Scientist: The site on this DUF5318 domain-containing protein from Streptosporangiaceae mixes tyrosines and aliphatic side chains with charged groups. How does a binder cover the greasy parts while satisfying polar groups that would otherwise bond to water?

The target sequence is: MWSQRRVVDYGLAKKAVVRSLRTGRTPLRDVCDAQPYLLRAARHFGERTARLCPVCEKENVTDVTYVYGDSLGRHAGQAKVTSELAVMAHDYDEFRVYVVEVCQGCSWNHLTVSYVLGNGPPDLVHP

The starting minibinder, of 70 residues, is: MTASERFIRFVERHFAGYSPAVQRRGRELAERYVREEEEAGRPIPDLWGLLFRVKDQLRKEFPDFDAQPQ

Folding the sequences together gives this model.
């Protein structure tokens, strides 16, 4: 019931962005642009990771978890702590989770993974 | 640069690898959602949160959306 469904891994996209930075095709200002709201969300709702920031290489990134779905009302687009996800997975049939990594030191930020949670029936819609 | 312009460019950057139809529709949605926030008097403090609203609507409109990132 609370298992992750329809997982999308953005790891290859992240590596491509970092490579583009290193070859000079992408300026730092395009990817180290975490806005104050996101940095505050990382501080208050984020989970510190063991992954080193791929840009500054000076500190570990923090994961900020967002929820979205038509049934979520005002919760849609908000950052949530992990304990809230478990409660929401019980209360809602289906909603999507997006995890953004953030570096507090250099303002790097990038989507890492998305997936679906909820207590509804298994994924019945197939592309 | 205004907050609206910043969000539109953020959206354009995030959908640059998608089909032209997705890029066009993503921009339309972004412009609409920004206008809604401005008319409600709400600042646009969180680009990711608003972007996910665009992504979720695009997912409904394009069945292969998740198959074409980048």
């Amino acid at each position: 019931m609370w298992s992750q469904r329809r997982v999308v891994d953005y790891g290859l996209a992240k590596k491509a962005v970092v490579r583009s930075l290193r070859t000079g095709r992408t300026p730092l200002r395009d990817v180290c642009d975490a806005q104050p709201y996101l940095l505050r969300a990382a501080r208050h709702f984020g989970e510190r990771t063991a992954r080193l920031c791929p840009v500054c290489e000076k500190e570990n990134v923090t994961d900020v978890t967002y929820v979205y779905g038509d049934s979520l009302g005002r919760h849609a687009g908000q950052a949530k702590v992990t304990s809230e996800l478990a409660v929401m997975a019980h209360d809602y049939d289906e909603f999507r989770v997006y995890v953004v990594e953030v570096c507090q030191g250099c303002s790097w930020n990038h989507l890492t993974v998305s997936y679906v949670l909820g207590n509804g029936p298994p994924d019945l819609v197939h592309p | 640069m205004t907050a609206s312009e910043r969000f539109i460019r953020f959206v354009e950057r995030h959908f640059a690898g998608y089909s032209p139809a997705v890029q066009r529709r993503g921009r339309e949605l972004a412009e609409r959602y920004v206008r809604e926030e401005e008319e409600a008097g709400r600042p646009i403090p969180d680009l990711w949160g608003l972007l996910f609203r665009v992504k979720d609507q695009l997912r409904k409109e394009f069945p292969d959306f998740d198959a074409q990132p980048q």

Colleague: We can compare each variant with the best design so far, the reference. All structures and binding outcomes here are computed predictions, not measurements. Edits always name binder residues.

Scientist: W48, in helix 3, lies against target L38, Y66, V100, H110 and L111 and hydrogen-bonds to N109. What does W48I do?

Colleague: It gives a far poorer predicted binder, with no reliable placement on the target. Isoleucine probably fills too little of this space, and its side chain cannot hydrogen-bond.

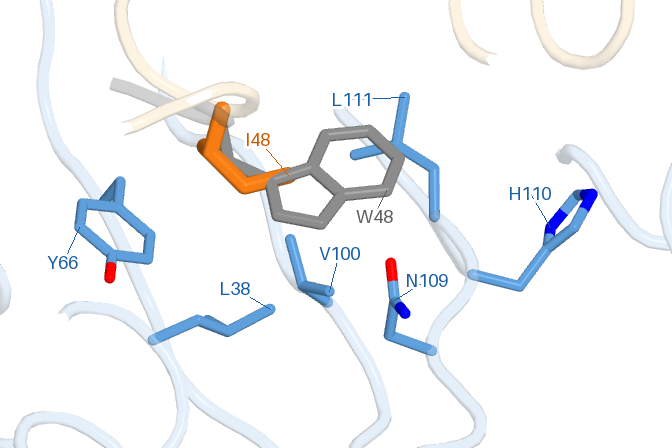
W48I is shown by target L38, Y66, V100 and N109, with the old side chain gray, the new one orange and target residues blue. Only one of the repeated predictions is pictured each time, with dashes for its possible hydrogen bonds; some don't hold up in repeat predictions, and the text doesn't count them.

Scientist: And W48Y, replacing the same tryptophan?

Colleague: The modelled interface improves, and this becomes the reference. Y48 keeps target L38, Y66, V100 and the N109 hydrogen bond. Binder F52 also gains target Y68, while binder Q70 gains target V8 and a backbone hydrogen bond with A13. An aromatic ring with a polar tip seems to suit this partly greasy, partly polar spot.

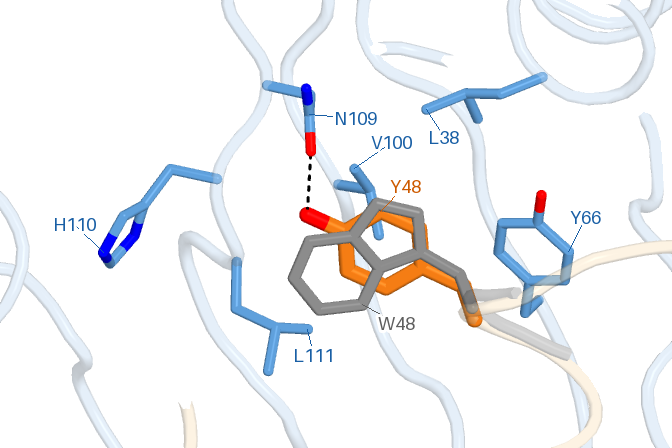
W48Y is shown among target L38, Y66, V100 and N109.

Scientist: D46 touches target Y37 and Y66, hydrogen-bonding to the latter, and R53 rests on target Y68. What about D46Y+R53M?

Colleague: The modelled interaction gets weaker. Both new residues keep those partners, but binder Y48 trades target Y66 for H110 and L111, and binder F52 loses target L111. Disturbed packing along helix 3 may be responsible, though neither edit is isolated.

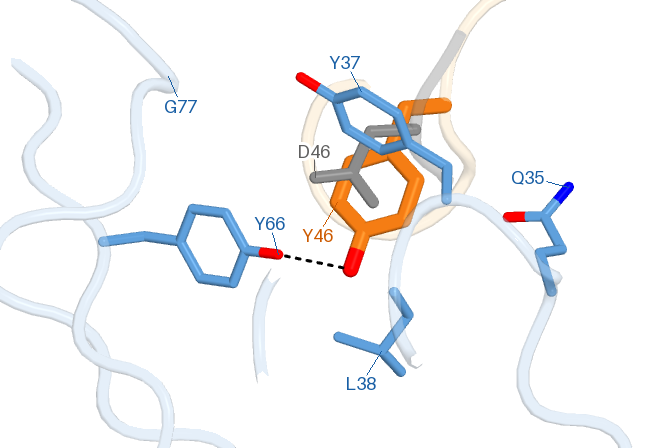
D46Y appears beside target Y37 and Y66.

Scientist: H14, in helix 1, only grazes target L111, while K55, in helix 3, lies on target Y10 and Y98. How does H14F+K55E fare?

Colleague: It is a poorer predicted binder, even though F14 reaches target Y10 and L111 and E55 hydrogen-bonds to both tyrosines. Stripping water from a carboxylate may cost more than those bonds repay, but H14F could also contribute.

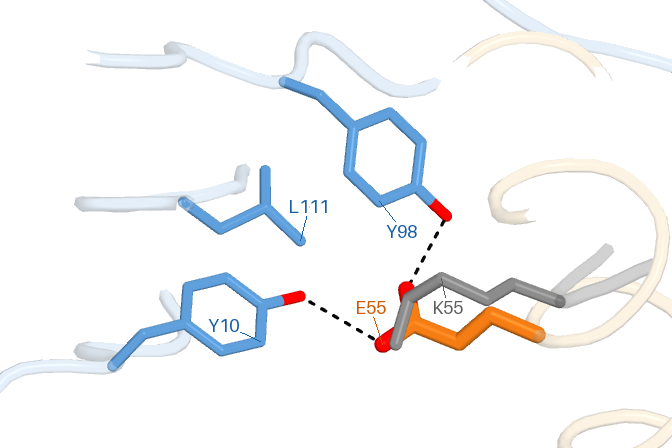
K55E is drawn with target Y10, Y98 and L111.

Scientist: Y48S+R59Q replaces the ring by target V100 and N109, plus a helix 3 arginine that sits against target R96 and hydrogen-bonds to Y98. What follows?

Colleague: The modelled interface deteriorates sharply, leaving no dependable bound arrangement. Glutamine removes a pairing of like charges, but serine probably leaves the aromatic site largely empty. That fits W48I, without clearing R59Q.

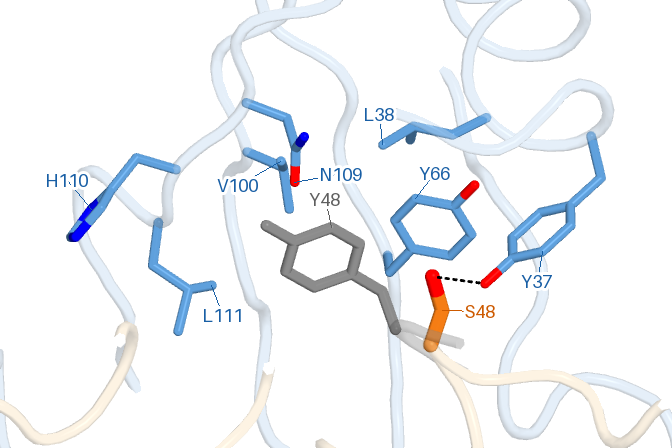
Y48S is shown with target L38, Y66, V100 and N109.

Scientist: Also in helix 3, F52 nestles among target Y66, Y68, Y98 and L111, and K60 forms a salt bridge with target D70. What does F52V+K60E give?

Colleague: A much poorer predicted binder, whose position on the target is uncertain. Valine offers less surface, and glutamate could repel target D70. Their shares cannot be separated here.

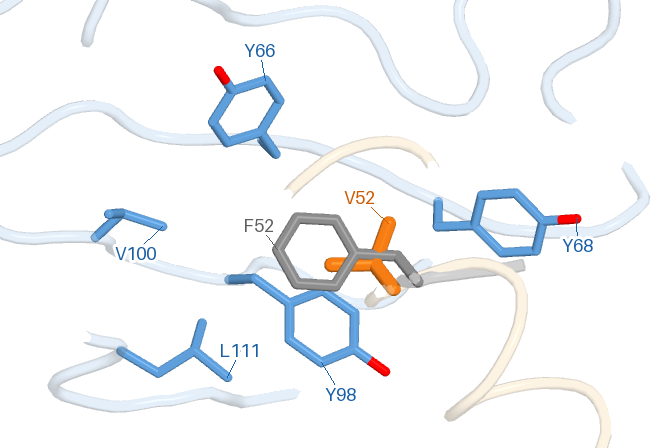
F52V appears among target Y66, Y68, Y98 and L111.

Scientist: Suppose only that phenylalanine among the tyrosines changes, with F52D?

Colleague: The modelled interaction gets far weaker. D52 forms a salt bridge with target R96 and a hydrogen bond to Y98, but the binder shifts, and its D46 and L47 lose target Y66 and Q35, respectively. The charge apparently finds polar partners at the expense of the wider fit.

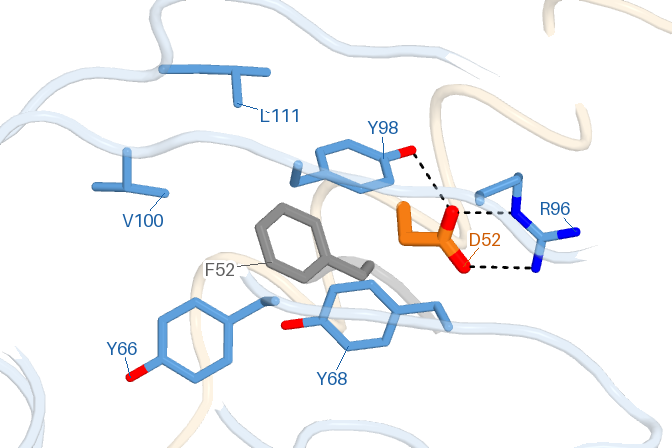
F52D is drawn with target Y68, R96 and Y98.

Scientist: D46M+Y48N changes the loop aspartate bonded to target Y66 and the tyrosine bonded to target N109. How does that compare?

Colleague: It is a far poorer predicted binder, and no convincing complex emerges. Asparagine can hydrogen-bond but lacks a broad ring, which again suggests that position 48 needs aromatic bulk. D46M may add to the loss.

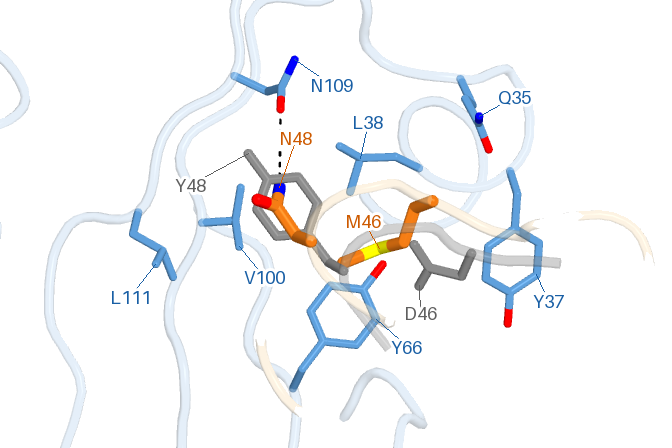
D46M+Y48N is shown near target Y37, L38, Y66 and N109.

Scientist: What about D46A+R59F, where the old residues hydrogen-bond to target Y66 and Y98, respectively?

Colleague: The modelled interface deteriorates greatly. A46 still touches target Y37 and F59 target R96, but both hydrogen bonds vanish, and binder Q70 loses target V8, Y10 and A13. Nonpolar contact seems not to compensate in this setting.

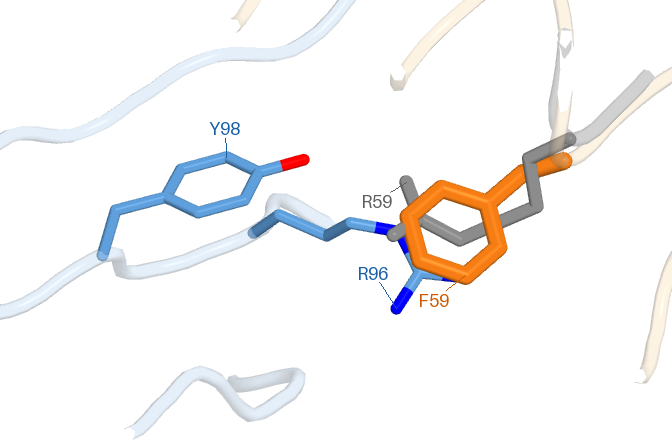
R59F appears beside target R96 and Y98.

Scientist: The terminal Q70 touches target V8 and Y10 and pairs its backbone with A13, while F52 sits in the target's tyrosine cluster. What happens with F52W+Q70E?

Colleague: The modelled interaction gets weaker. W52 keeps the old partners and adds target V100, but E70 merely brushes target L12. The loosened tail may outweigh the extra packing, so tryptophan itself is not shown to be harmful.

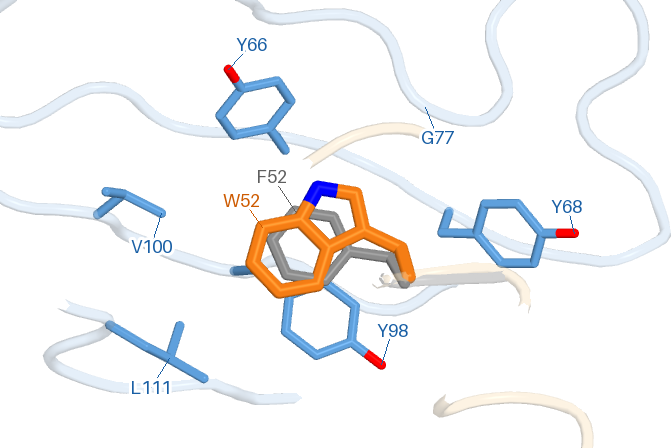
F52W is drawn among target Y66, Y68, Y98 and V100.

Scientist: D66, in helix 4, contacts target V8 and forms a salt bridge with R96, and binder R53 leans on target Y68. And R53M+D66V?

Colleague: That is a much poorer predicted binder. M53 stays on target Y68, but V66 has no lasting partner. Binder Y48 also loses target Y66, and binder Q70 loses target V8 and Y10. These scattered losses could matter as much as the missing salt bridge.

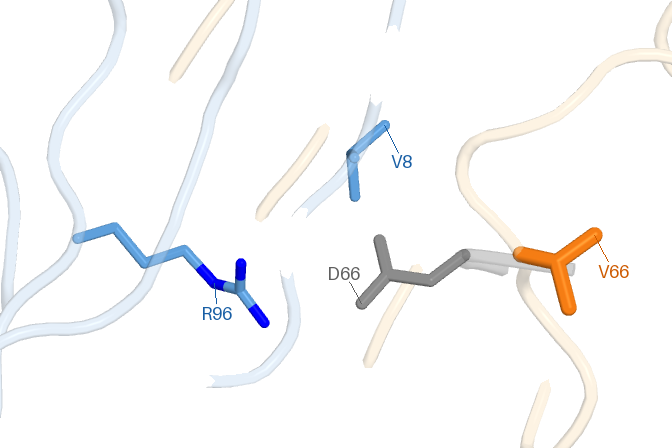
D66V is shown with target V8 and R96.

Scientist: H14M+R53S alters the histidine grazing target L111 and that same arginine on target Y68. What is the result?

Colleague: The modelled interface deteriorates severely. M14 makes no steady contact, S53 scarcely reaches target Y68, and binder D46 and Y48 both lose packing against target Y66. Arginine's long side chain may help seat the helix, although it never changes alone.

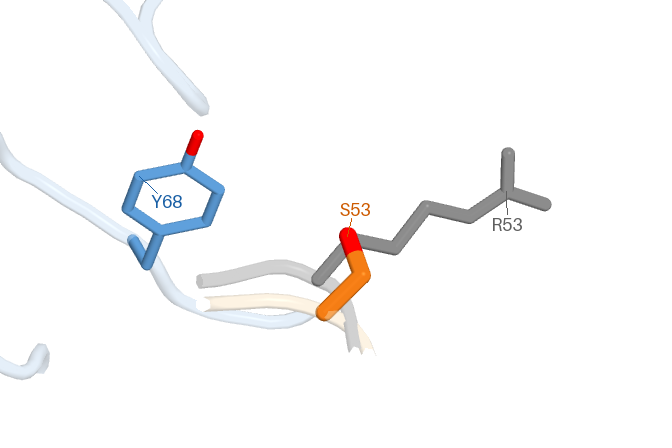
R53S appears next to target Y68.

Scientist: In the loop before helix 3, P45 skims target Y37, and D46 contacts target Y37 and Y66. What does P45D+D46N do?

Colleague: The modelled interaction gets far stronger, and both edits join W48Y in the reference. D45 settles against target Y37. N46 keeps that tyrosine too, but hydrogen-bonds to the backbone of target G77 instead of to Y66. Removing proline may let the loop adjust, and asparagine offers a hydrogen-bond donor that aspartate lacks. The credit belongs to the pair.

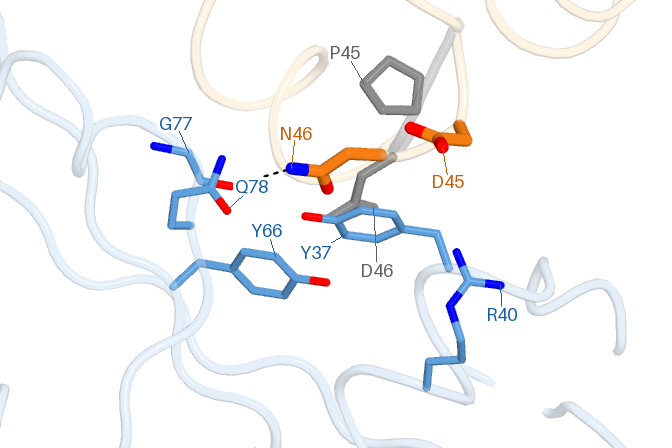
P45D+D46N is drawn with target Y37, Y66 and G77.

Scientist: In this reference, K55 touches target Y98, and P69, in helix 4, has no consistent partner. How about K55M+P69A?

Colleague: It is a better predicted binder and becomes the reference. M55 spans target Y10, Y98 and L111, and A69 meets target Y10. Flexible, uncharged methionine plausibly suits this hydrophobic patch better than lysine or glutamate, though alanine may supply some or all of the gain.

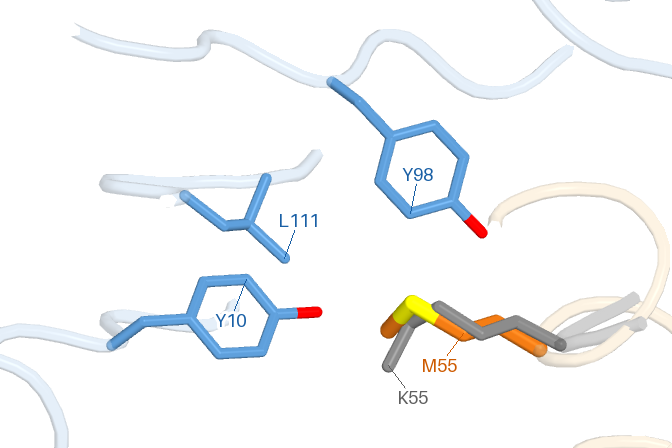
K55M is shown among target Y10, Y98 and L111.

Scientist: F52 still contacts target Y66, Y68, Y98 and L111. What comes of F52L?

Colleague: The modelled interaction is about as strong, so the reference stays. L52 keeps the tyrosines and gives up target L111, which binder Y48 picks up. A sizeable aliphatic side chain appears sufficient here.

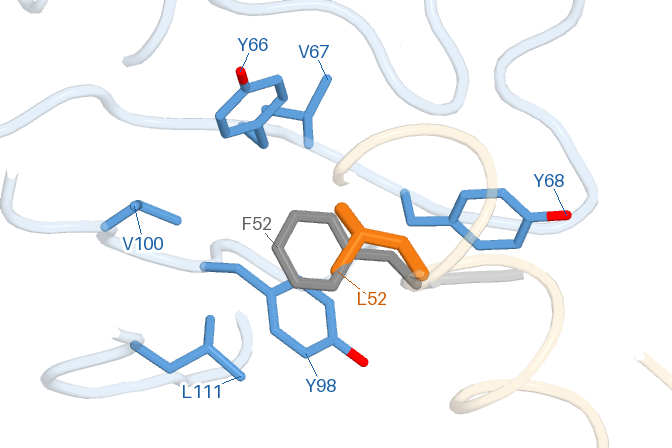
F52L appears with target Y66, Y68, Y98 and L111.

Scientist: Y33, in helix 2, has no stable contact with the target, while N46 touches target Y37 and bonds to G77. What about Y33F+N46D?

Colleague: The modelled interface deteriorates. F33 remains unengaged, D46 swaps its hydrogen bond from target G77 back to Y66, and binder F52 trades target Y68 for V100. This supports a role for the asparagine's bond, although Y33F might affect the binder's own fold.

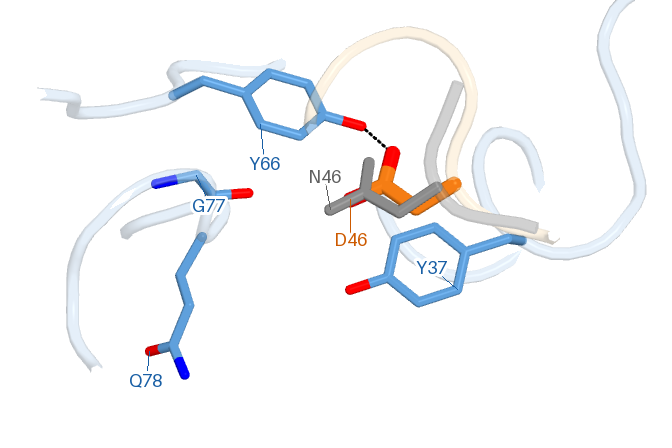
N46D is drawn beside target Y37, Y66 and G77.

Scientist: With F52 among the target's tyrosines and binder D66 now touching only target V8, how does F52V+D66F fare?

Colleague: Predicted binding is essentially unchanged, and the reference stands. V52 retains target Y68 and Y98, and F66 lies against target V8 and R96. Binder Q70 gains a bond to the backbone of target D9, while binder R59 leaves target R96 and Y98. Gains may offset losses. Valine is therefore tolerable in this setting, and the contrast with F52V+K60E could reflect either the accompanying edit or the improved reference.

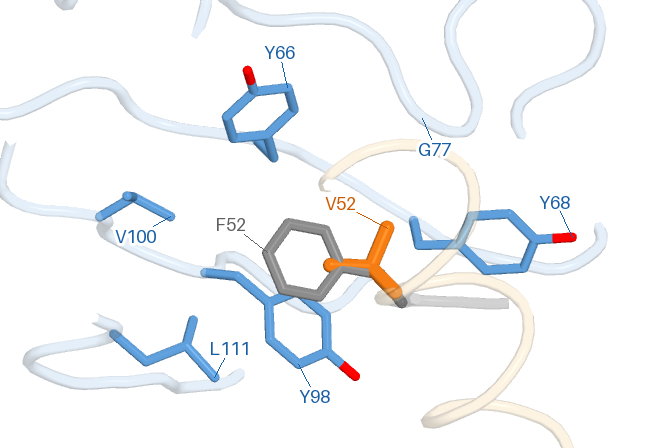
F52V is shown by target Y66, Y68, Y98 and L111.

Scientist: Which design comes out best overall?

Colleague: The one carrying P45D+D46N+W48Y+K55M+P69A. It is a far better predicted binder than the start, with a confidently modelled interface.

Its sequence is: MTASERFIRFVERHFAGYSPAVQRRGRELAERYVREEEEAGRPIDNLYGLLFRVMDQLRKEFPDFDAQAQ

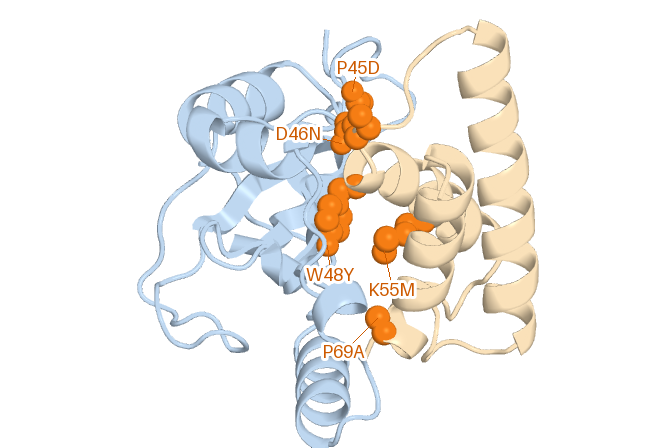
The whole final complex is shown with the target pale blue, the binder pale orange and side chains that differ from the start as orange spheres.

Scientist: So what does this target want from a binder?

Colleague: The predictions favor a hydrophobic face on helix 3, laid over the target's tyrosine-rich strands. Binder position 48 does best with an aromatic ring that hydrogen-bonds to target N109, tyrosine ahead of tryptophan. Position 52 favors a hydrophobic side chain, with phenylalanine and leucine comparable. Beside this core, they favor D45 with N46 at target Y37 and G77, and M55 with A69 around target Y10.

The best design also keeps R53 on target Y68, R59 bonded to target Y98, and salt bridges from R13 and K60 to target D33 and D70, though their individual worth is untested. The predictions argue against small or nonaromatic residues at 48 and a carboxylate at 52. From paired edits only, they also caution against glutamate at 55, 60 or 70 and against replacing R53. A new contact seems to help only when the surrounding fit survives.